User: Which surface does this minibinder cover on its target, a nucleotidyltransferase domain-containing protein from Chloroflexota?

Target: MRGRRVENAPEGNRLLERQTLLEQELRRVVEALRGSGTQLIVLFGSAARGEIAPWSDLDIIVVLDSELSFIKRLGWLYERIQPRVGLDLLAYTPQEFEAIRQRPFIRQAMEEGKVLYEARSNP

Starting binder: SEEEELIKEFMALAKEAAQLVKIDESKDSILNNISRVVMITDDLDIIEQAIQFMKKLLEELEKKAKQ

Predicted complex (target, then binder):
């Protein structure tokens, strides 16, 4: 459920403060995910759509090198990030991402998403 | 189907874990994330991995509840 945001709401200062906190948390999470072996970080969901509701959760796809199985990789990343807001993270290796990128949920997430980081590659 | 049976097993574990997560709220975010992963994936291996994660999480939470 999206948080409430009304352009003429009497609580405008509190909404701006919340948005600032969420933006700061997004930057912190992205910096924690960047590093050697990270190829792509995409924000998706309501935050990526730019909707007027306050950001209450962050939805992120990250493509990175990892020797861990899918679920153990998430466990490791959550311990490293220690998120301060709701975080829905999907962490794929490049090989896994190529195998699933045509699935309907992933296609929609990528179509609406905003690329926050992309490593340069030599095509 | 096998997928439906695995999802039912996962959901039972997740419901039990959600009742215990108040003992260690630091686990709430990953519990919610893994539950979402199970609902969006069609990869049975990922669902099985999630079931194993939930079993270990429940063991950890149950030990804390007894302390």
């Amino acid at each position: 459920m999206r948080g409430r945001r009304v352009e003429n709401a009497p609580e405008g200062n509190r909404l701006l403060e919340r948005q600032t906190l969420l933006e700061q948390e997004l930057r912190r999470v992205v910096e924690a995910l960047r590093g050697s072996g990270t190829q792509l970080i995409v924000l998706f969901g309501s935050a990526a759509r730019g909707e007027i509701a306050p950001w209450s959760d962050l939805d992120i796809i990250v493509v990175l090198d990892s020797e861990l199985s899918f679920i153990k990789r998430l466990g490791w990343l959550y311990e490293r990030i220690q998120p301060r807001v709701g975080l829905d993270l999907l962490a794929y290796t490049p090989q896994e991402f190529e195998a699933i990128r045509q699935r309907p949920f992933i296609r929609q997430a990528m179509e609406e998403g905003k690329v926050l980081y992309e490593a340069r590659s030599n095509p | 189907s096998e997928e439906e049976e695995l999802i039912k097993e996962f959901m039972a574990l997740a419901k039990e874990a959600a009742q215990l997560v108040k003992i260690d709220e630091s686990k709430d975010s990953i519990l919610n994330n893994i539950s979402r992963v199970v609902m969006i994936t069609d990869d049975l291996d990922i669902i099985e991995q999630a079931i194993q994660f939930m079993k270990k999480l429940l063991e950890e939470l149950e030990k804390k509840a007894k302390q």

Reply: Its second and third helices cover a target helix, the following loop and a strand. All structures and binding outcomes here are computed from modelled interfaces, not measured. The binder has 67 residues, so higher numbers always belong to the target.

User: The first trial puts histidine in place of Lys27, phenylalanine in place of Arg36 and leucine in place of Ile46. What happens?

Reply: Predicted affinity is about unchanged, so the starting binder remains the working design. Salt bridges to target Glu79 and Asp88 disappear, perhaps offset by Phe36 packing against Asp88, Leu90 and Phe105. Leu46 keeps the contacts with Phe70 and Ile71.

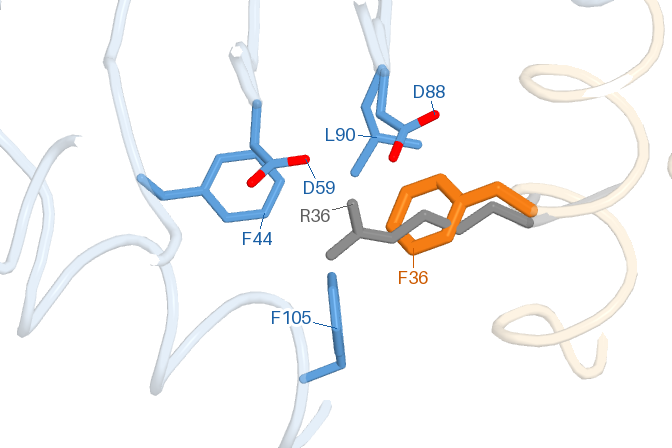
Phenylalanine in place of Arg36 near Asp88, Leu90 and Phe105, with the old side chain gray, the new orange and target residues blue. Here and below, any dashes link polar atoms that lie close in one sampled model; a bond that most other predictions lack is treated as absent in the text.

User: What about aspartate in place of Gln49 and glutamate in place of Gln52?

Reply: This is a better predicted binder and becomes the working design. Gln49 hydrogen-bonded to the target backbone at Phe70 and Ile71; Asp49 bonds to Ser69 instead. A carboxylate may suit this helix start, though Glu52, despite lacking steady contact, could contribute.

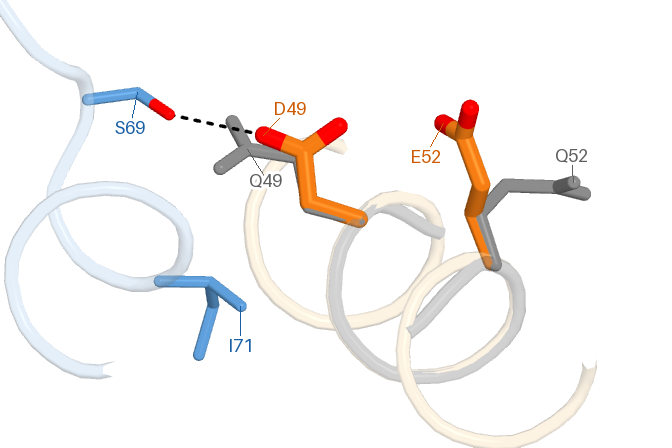
Aspartate and glutamate at 49 and 52 near target Ser69 and Ile71, old binder superimposed.

User: And tyrosine in place of Ser29?

Reply: Predicted affinity increases, and the swap is kept. Serine touched target Tyr78 and Leu87. The larger ring lies along the loop from Pro83 to Gly86, with a hydrogen bond to Arg84's backbone, and that coverage probably explains the gain.

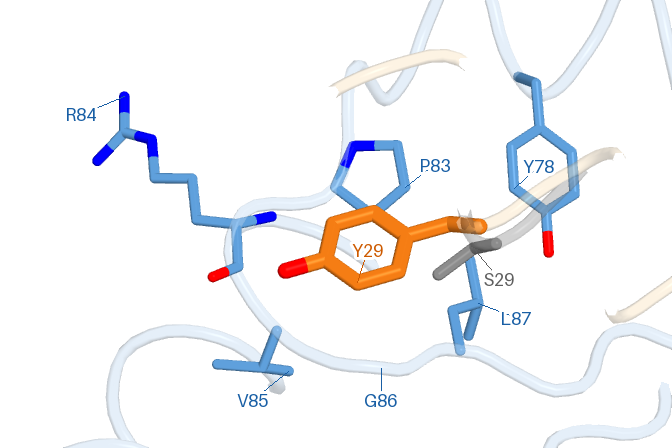
Tyrosine in place of Ser29 beside target Pro83 through Gly86.

User: Threonine in place of Ser26, with tryptophan in place of Thr41?

Reply: The calculation strongly disfavors the pair, which is dropped. Neither original residue had a steady target contact, and the variant cannot be placed reliably, so contacts offer no explanation.

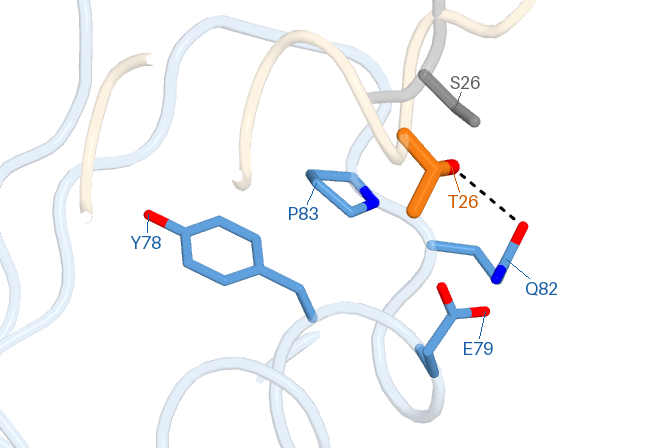
Threonine in place of Ser26 near target Tyr78, Glu79, Gln82 and Pro83.

User: Suppose tryptophan in place of Thr41 comes with phenylalanine in place of Asn33?

Reply: A much weaker binder is expected, and neither swap stays. Asn33 hydrogen-bonded to target Tyr78, Asp88 and Leu89's backbone; the variant's placement is uncertain. Trp41 appears in both setbacks, but is never tested alone.

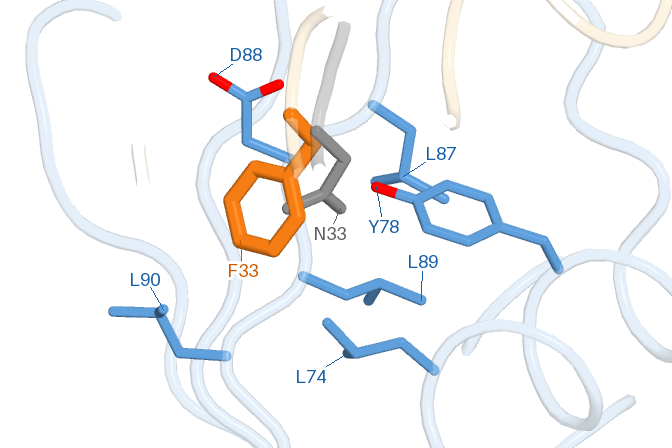
Phenylalanine in place of Asn33 near target Tyr78, Asp88 and Leu89.

User: How about leucine in place of Ile30, isoleucine in place of Val37 and aspartate in place of Lys56?

Reply: The set is computed to be favorable and carries forward. Position 30 extends its reach from target Tyr78 to Leu74 and Gly75, and position 37 adds Leu90 to Phe70, suggesting fuller hydrophobic packing. Asp56 makes no steady contact, while Asp49 gains a salt bridge to Lys72.

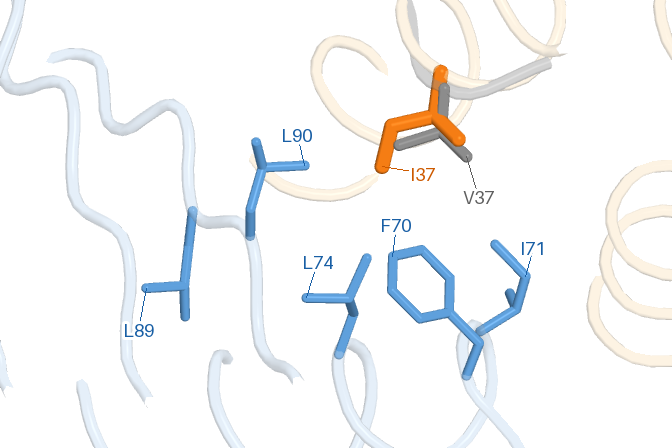
Isoleucine in place of Val37 near target Phe70 and Leu90.

User: What does tyrosine in place of Asp49 do?

Reply: Predicted affinity decreases sharply, so aspartate stays. The links to target Ser69, Ile71 and Lys72 vanish and the binder shifts. A bulky neutral ring seems unable to replace that compact polar network.

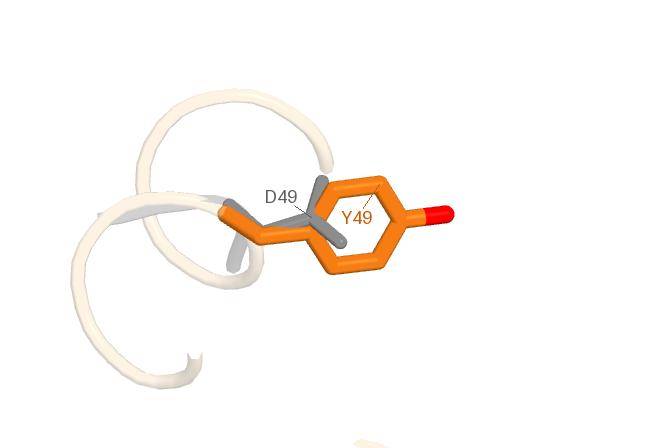
Tyrosine in place of Asp49, old binder superimposed.

User: Isoleucine in place of Leu30, glycine in place of Asn33 and glutamate in place of Arg36?

Reply: This is a far poorer predicted binder and is set aside. Ile30 retains only target Tyr78, Gly33 gives up asparagine's hydrogen bonds, and Glu36 replaces the Asp88 salt bridge with a like charge. Any of these could hurt.

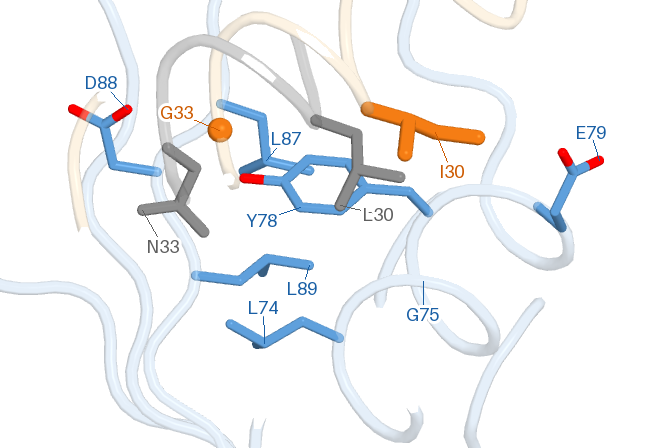
Isoleucine and glycine at 30 and 33 near target Leu74, Tyr78 and Leu89.

User: On the present working design, what about threonine in place of Ser26 and tryptophan in place of Thr41?

Reply: The calculation is now roughly indifferent, and neither is adopted. Thr26 extends serine's contacts with target Tyr78 and Gln82 to Glu79 and Pro83, and Trp41 reaches Arg103 and Phe105, but Asp49 loses its salt bridge. The pair's effect evidently depends on the surrounding sequence.

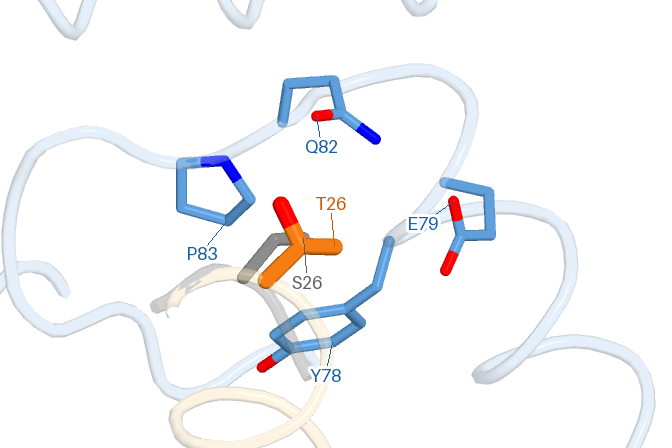
Threonine in place of Ser26 beside target Tyr78, Glu79, Gln82 and Pro83.

User: Valine in place of Ile34, glutamate in place of Asp49 and valine in place of Ala50?

Reply: These are computed to be very unfavorable and are discarded. All three positions rested against target Ile71; now the binder sits differently and none holds a contact. Preserving the charge at 49 is not enough in this combination.

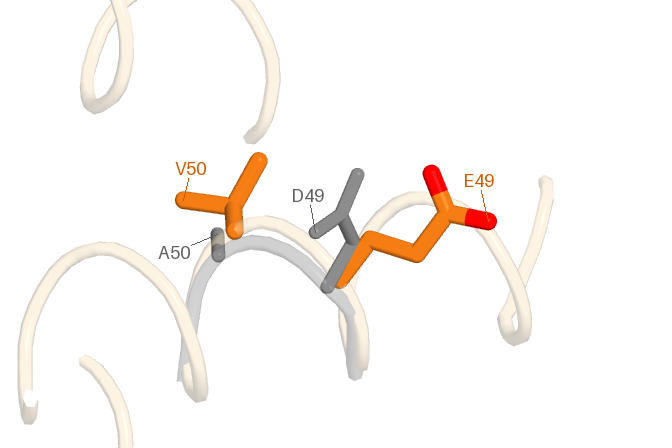
Glutamate and valine at 49 and 50, old binder superimposed.

User: Phenylalanine in place of Tyr29, valine in place of Asp49 and aspartate in place of Glu52?

Reply: Expected binding is much weaker, so the working design stands. No dependable arrangement emerges. Valine cannot reproduce Asp49's polar bonds, and shortening Glu52 may break the salt bridge it has by now formed with target Lys72.

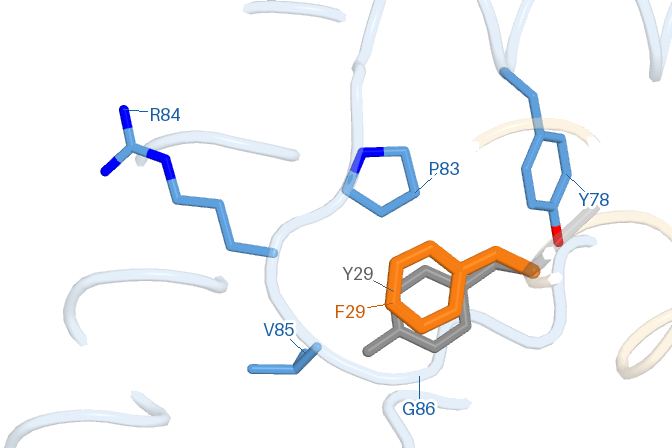
Phenylalanine in place of Tyr29 near target Tyr78 and Pro83 through Gly86.

User: Just tyrosine in place of Leu30?

Reply: Predicted affinity decreases steeply, and leucine remains. Tyrosine keeps target Tyr78 and hydrogen-bonds to Glu79, but loses Leu74 and Gly75. The ring probably fits poorly where leucine nestles against the helix.

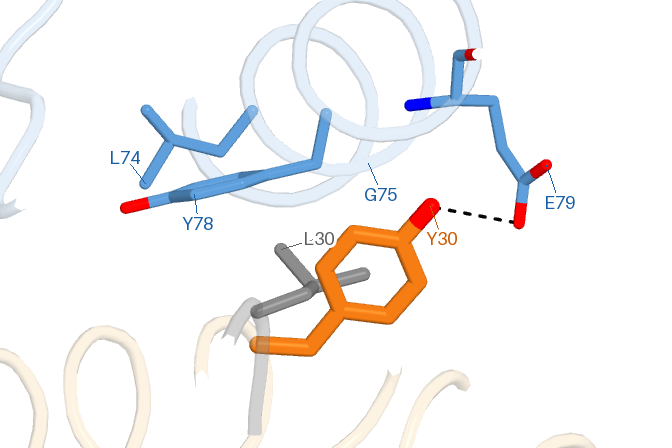
Tyrosine in place of Leu30 near target Leu74, Gly75, Tyr78 and Glu79.

User: Asparagine in place of Lys27, phenylalanine in place of Ala50 and glutamate in place of Asp56?

Reply: The trio is heavily disfavored by the calculation and left behind. The binder repositions, losing position 27's salt bridge to target Glu79 and position 50's contact with Ile71; position 56 still has no partner. Phenylalanine may overcrowd alanine's space.

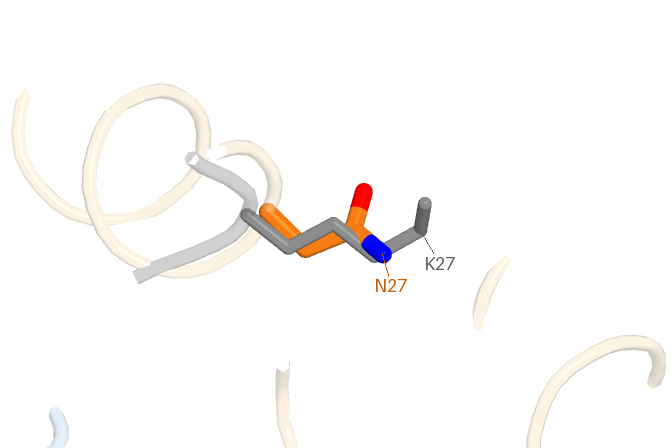
Asparagine in place of Lys27, old binder superimposed.

User: Arginine in place of Glu16, proline in place of Tyr29 and glutamine in place of Asp49?

Reply: That makes a poorer predicted binder, which is not kept. Pro29 touches only target Tyr78 and Pro83, leaving much of the loop uncovered. Gln49 still forms hydrogen bonds but lacks the Lys72 salt bridge. Position 16 has no steady contact either way.

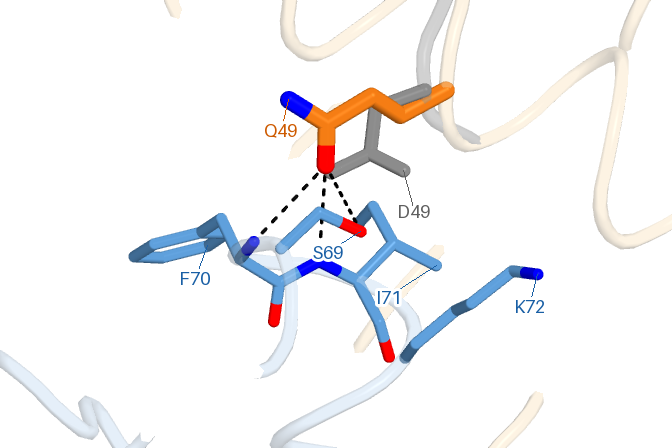
Glutamine in place of Asp49 beside target Ser69 through Lys72.

User: Leucine in place of Glu25, with phenylalanine in place of Tyr29?

Reply: Expected strength is much the same, so the working design is retained. Leu25 leans on target Arg84, which glutamate only grazed. Phe29 matches tyrosine's packing, suggesting that the ring matters more than its hydroxyl.

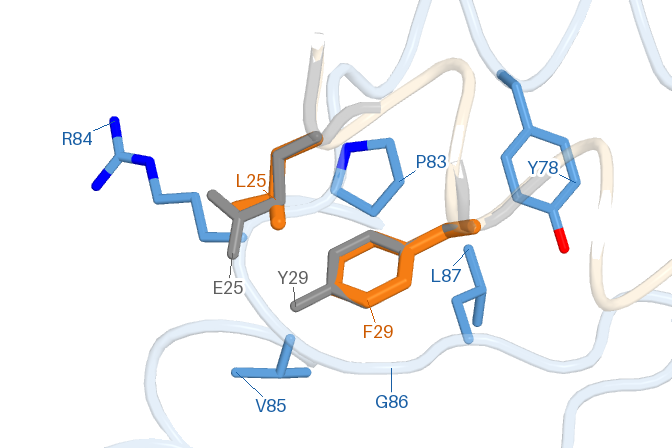
Leucine and phenylalanine at 25 and 29 near target Tyr78 and Pro83 through Gly86.

User: Histidine in place of Ser26, threonine in place of Leu30 and valine in place of Phe53?

Reply: The result is computed to be far less favorable and is abandoned. Its placement is unreliable. Leu30 and Phe53 together covered much of the target helix, including Ile71, Leu74 and Gly75, so shrinking both plausibly removes support.

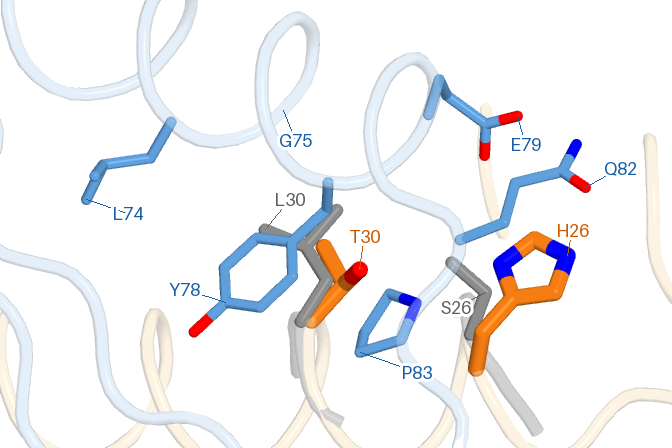
Histidine and threonine at 26 and 30 near target Leu74, Tyr78 and Gln82.

User: Threonine in place of Ser26, with lysine in place of Arg36?

Reply: This is expected to be a stronger binder and becomes the working design. Thr26 again adds target Glu79 and Pro83 and hydrogen-bonds to Gln82. Lys36 preserves the Asp88 salt bridge and adds packing there. Either swap may help.

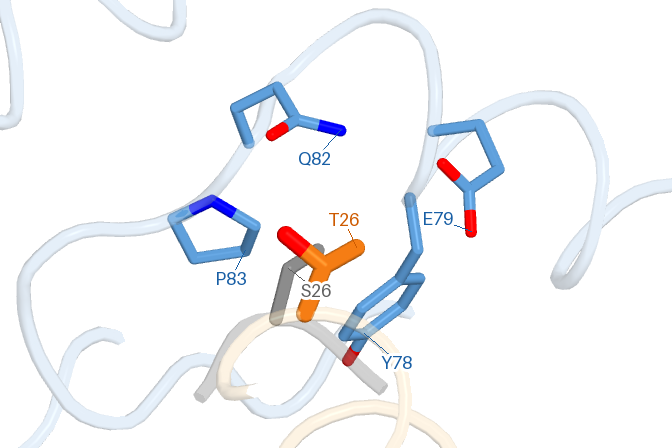
Threonine in place of Ser26 against target Tyr78, Glu79, Gln82 and Pro83.

User: Glycine in place of Ile23, phenylalanine in place of Asn33 and lysine in place of Glu62?

Reply: The calculation favors these, and all are kept. Phe33 trades hydrogen bonds for packing across target Leu74, Tyr78, Asp88, Leu89 and Leu90, a largely hydrophobic patch. The other positions lack steady contacts, so the ring is the likeliest contributor, although it fared badly alongside Trp41 in an earlier design.

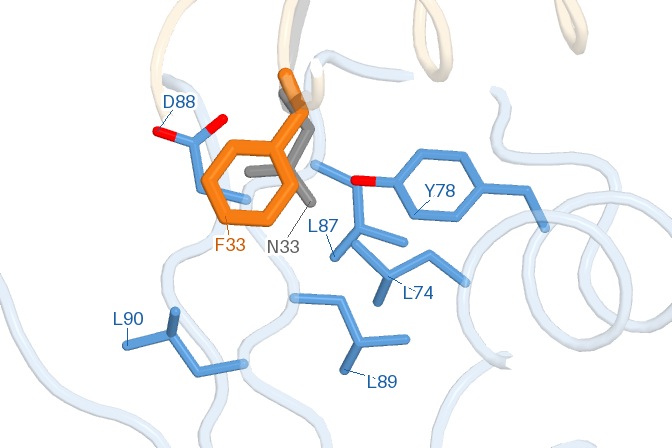
Phenylalanine in place of Asn33 among target Leu74, Tyr78, Leu89 and Leu90.

User: Alanine in place of Lys27 and glutamate in place of Leu44?

Reply: Predicted affinity decreases greatly, and both are dropped. The salt bridge to target Glu79 is lost and the binder settles differently. Position 44 has no steady contact before or after, but might matter indirectly. The first trial lost that bridge without a net penalty, so Lys27 cannot confidently be blamed.

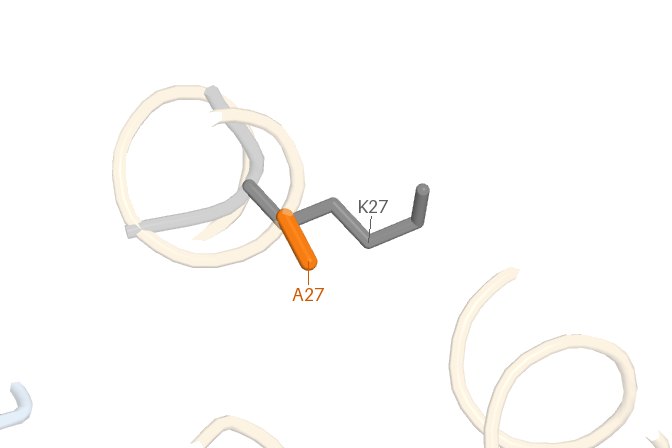
Alanine in place of Lys27, old binder superimposed.

User: Which design is best overall?

Reply: The working design that gained Gly23, Phe33 and Lys62. It is a far better predicted binder than the start, with a confidently modelled interface.

Final binder: SEEEELIKEFMALAKEAAQLVKGDETKDYLLNFISKIVMITDDLDIIEDAIEFMKDLLEELKKKAKQ

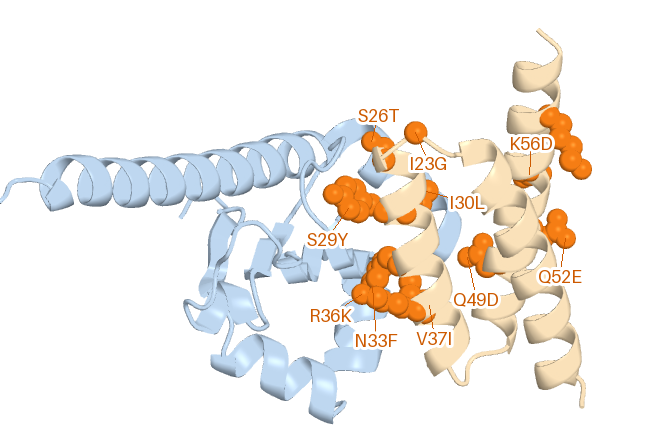
The final complex, with the target pale blue, the binder pale orange and changed side chains as orange spheres.

User: What does this target want from a binder?

Reply: The predictions favor a hydrophobic center: leucine at 30 against the target helix, phenylalanine at 33 between helix and strand, and Ile34, Ile37, Ile46, Ala50 and Phe53 around target Phe70 and Ile71. An aromatic ring at 29 covers the loop, with Thr26 beside Gln82.

At the edges, they favor aspartate at 49 for target Ser69 and Lys72, and lysines at 27 and 36 facing Glu79 and Asp88. They argue against tyrosine at 30 or 49 and, less certainly because those swaps came in groups, against bulk at 50, proline at 29, negative charge at 36 and shrinking the central side chains.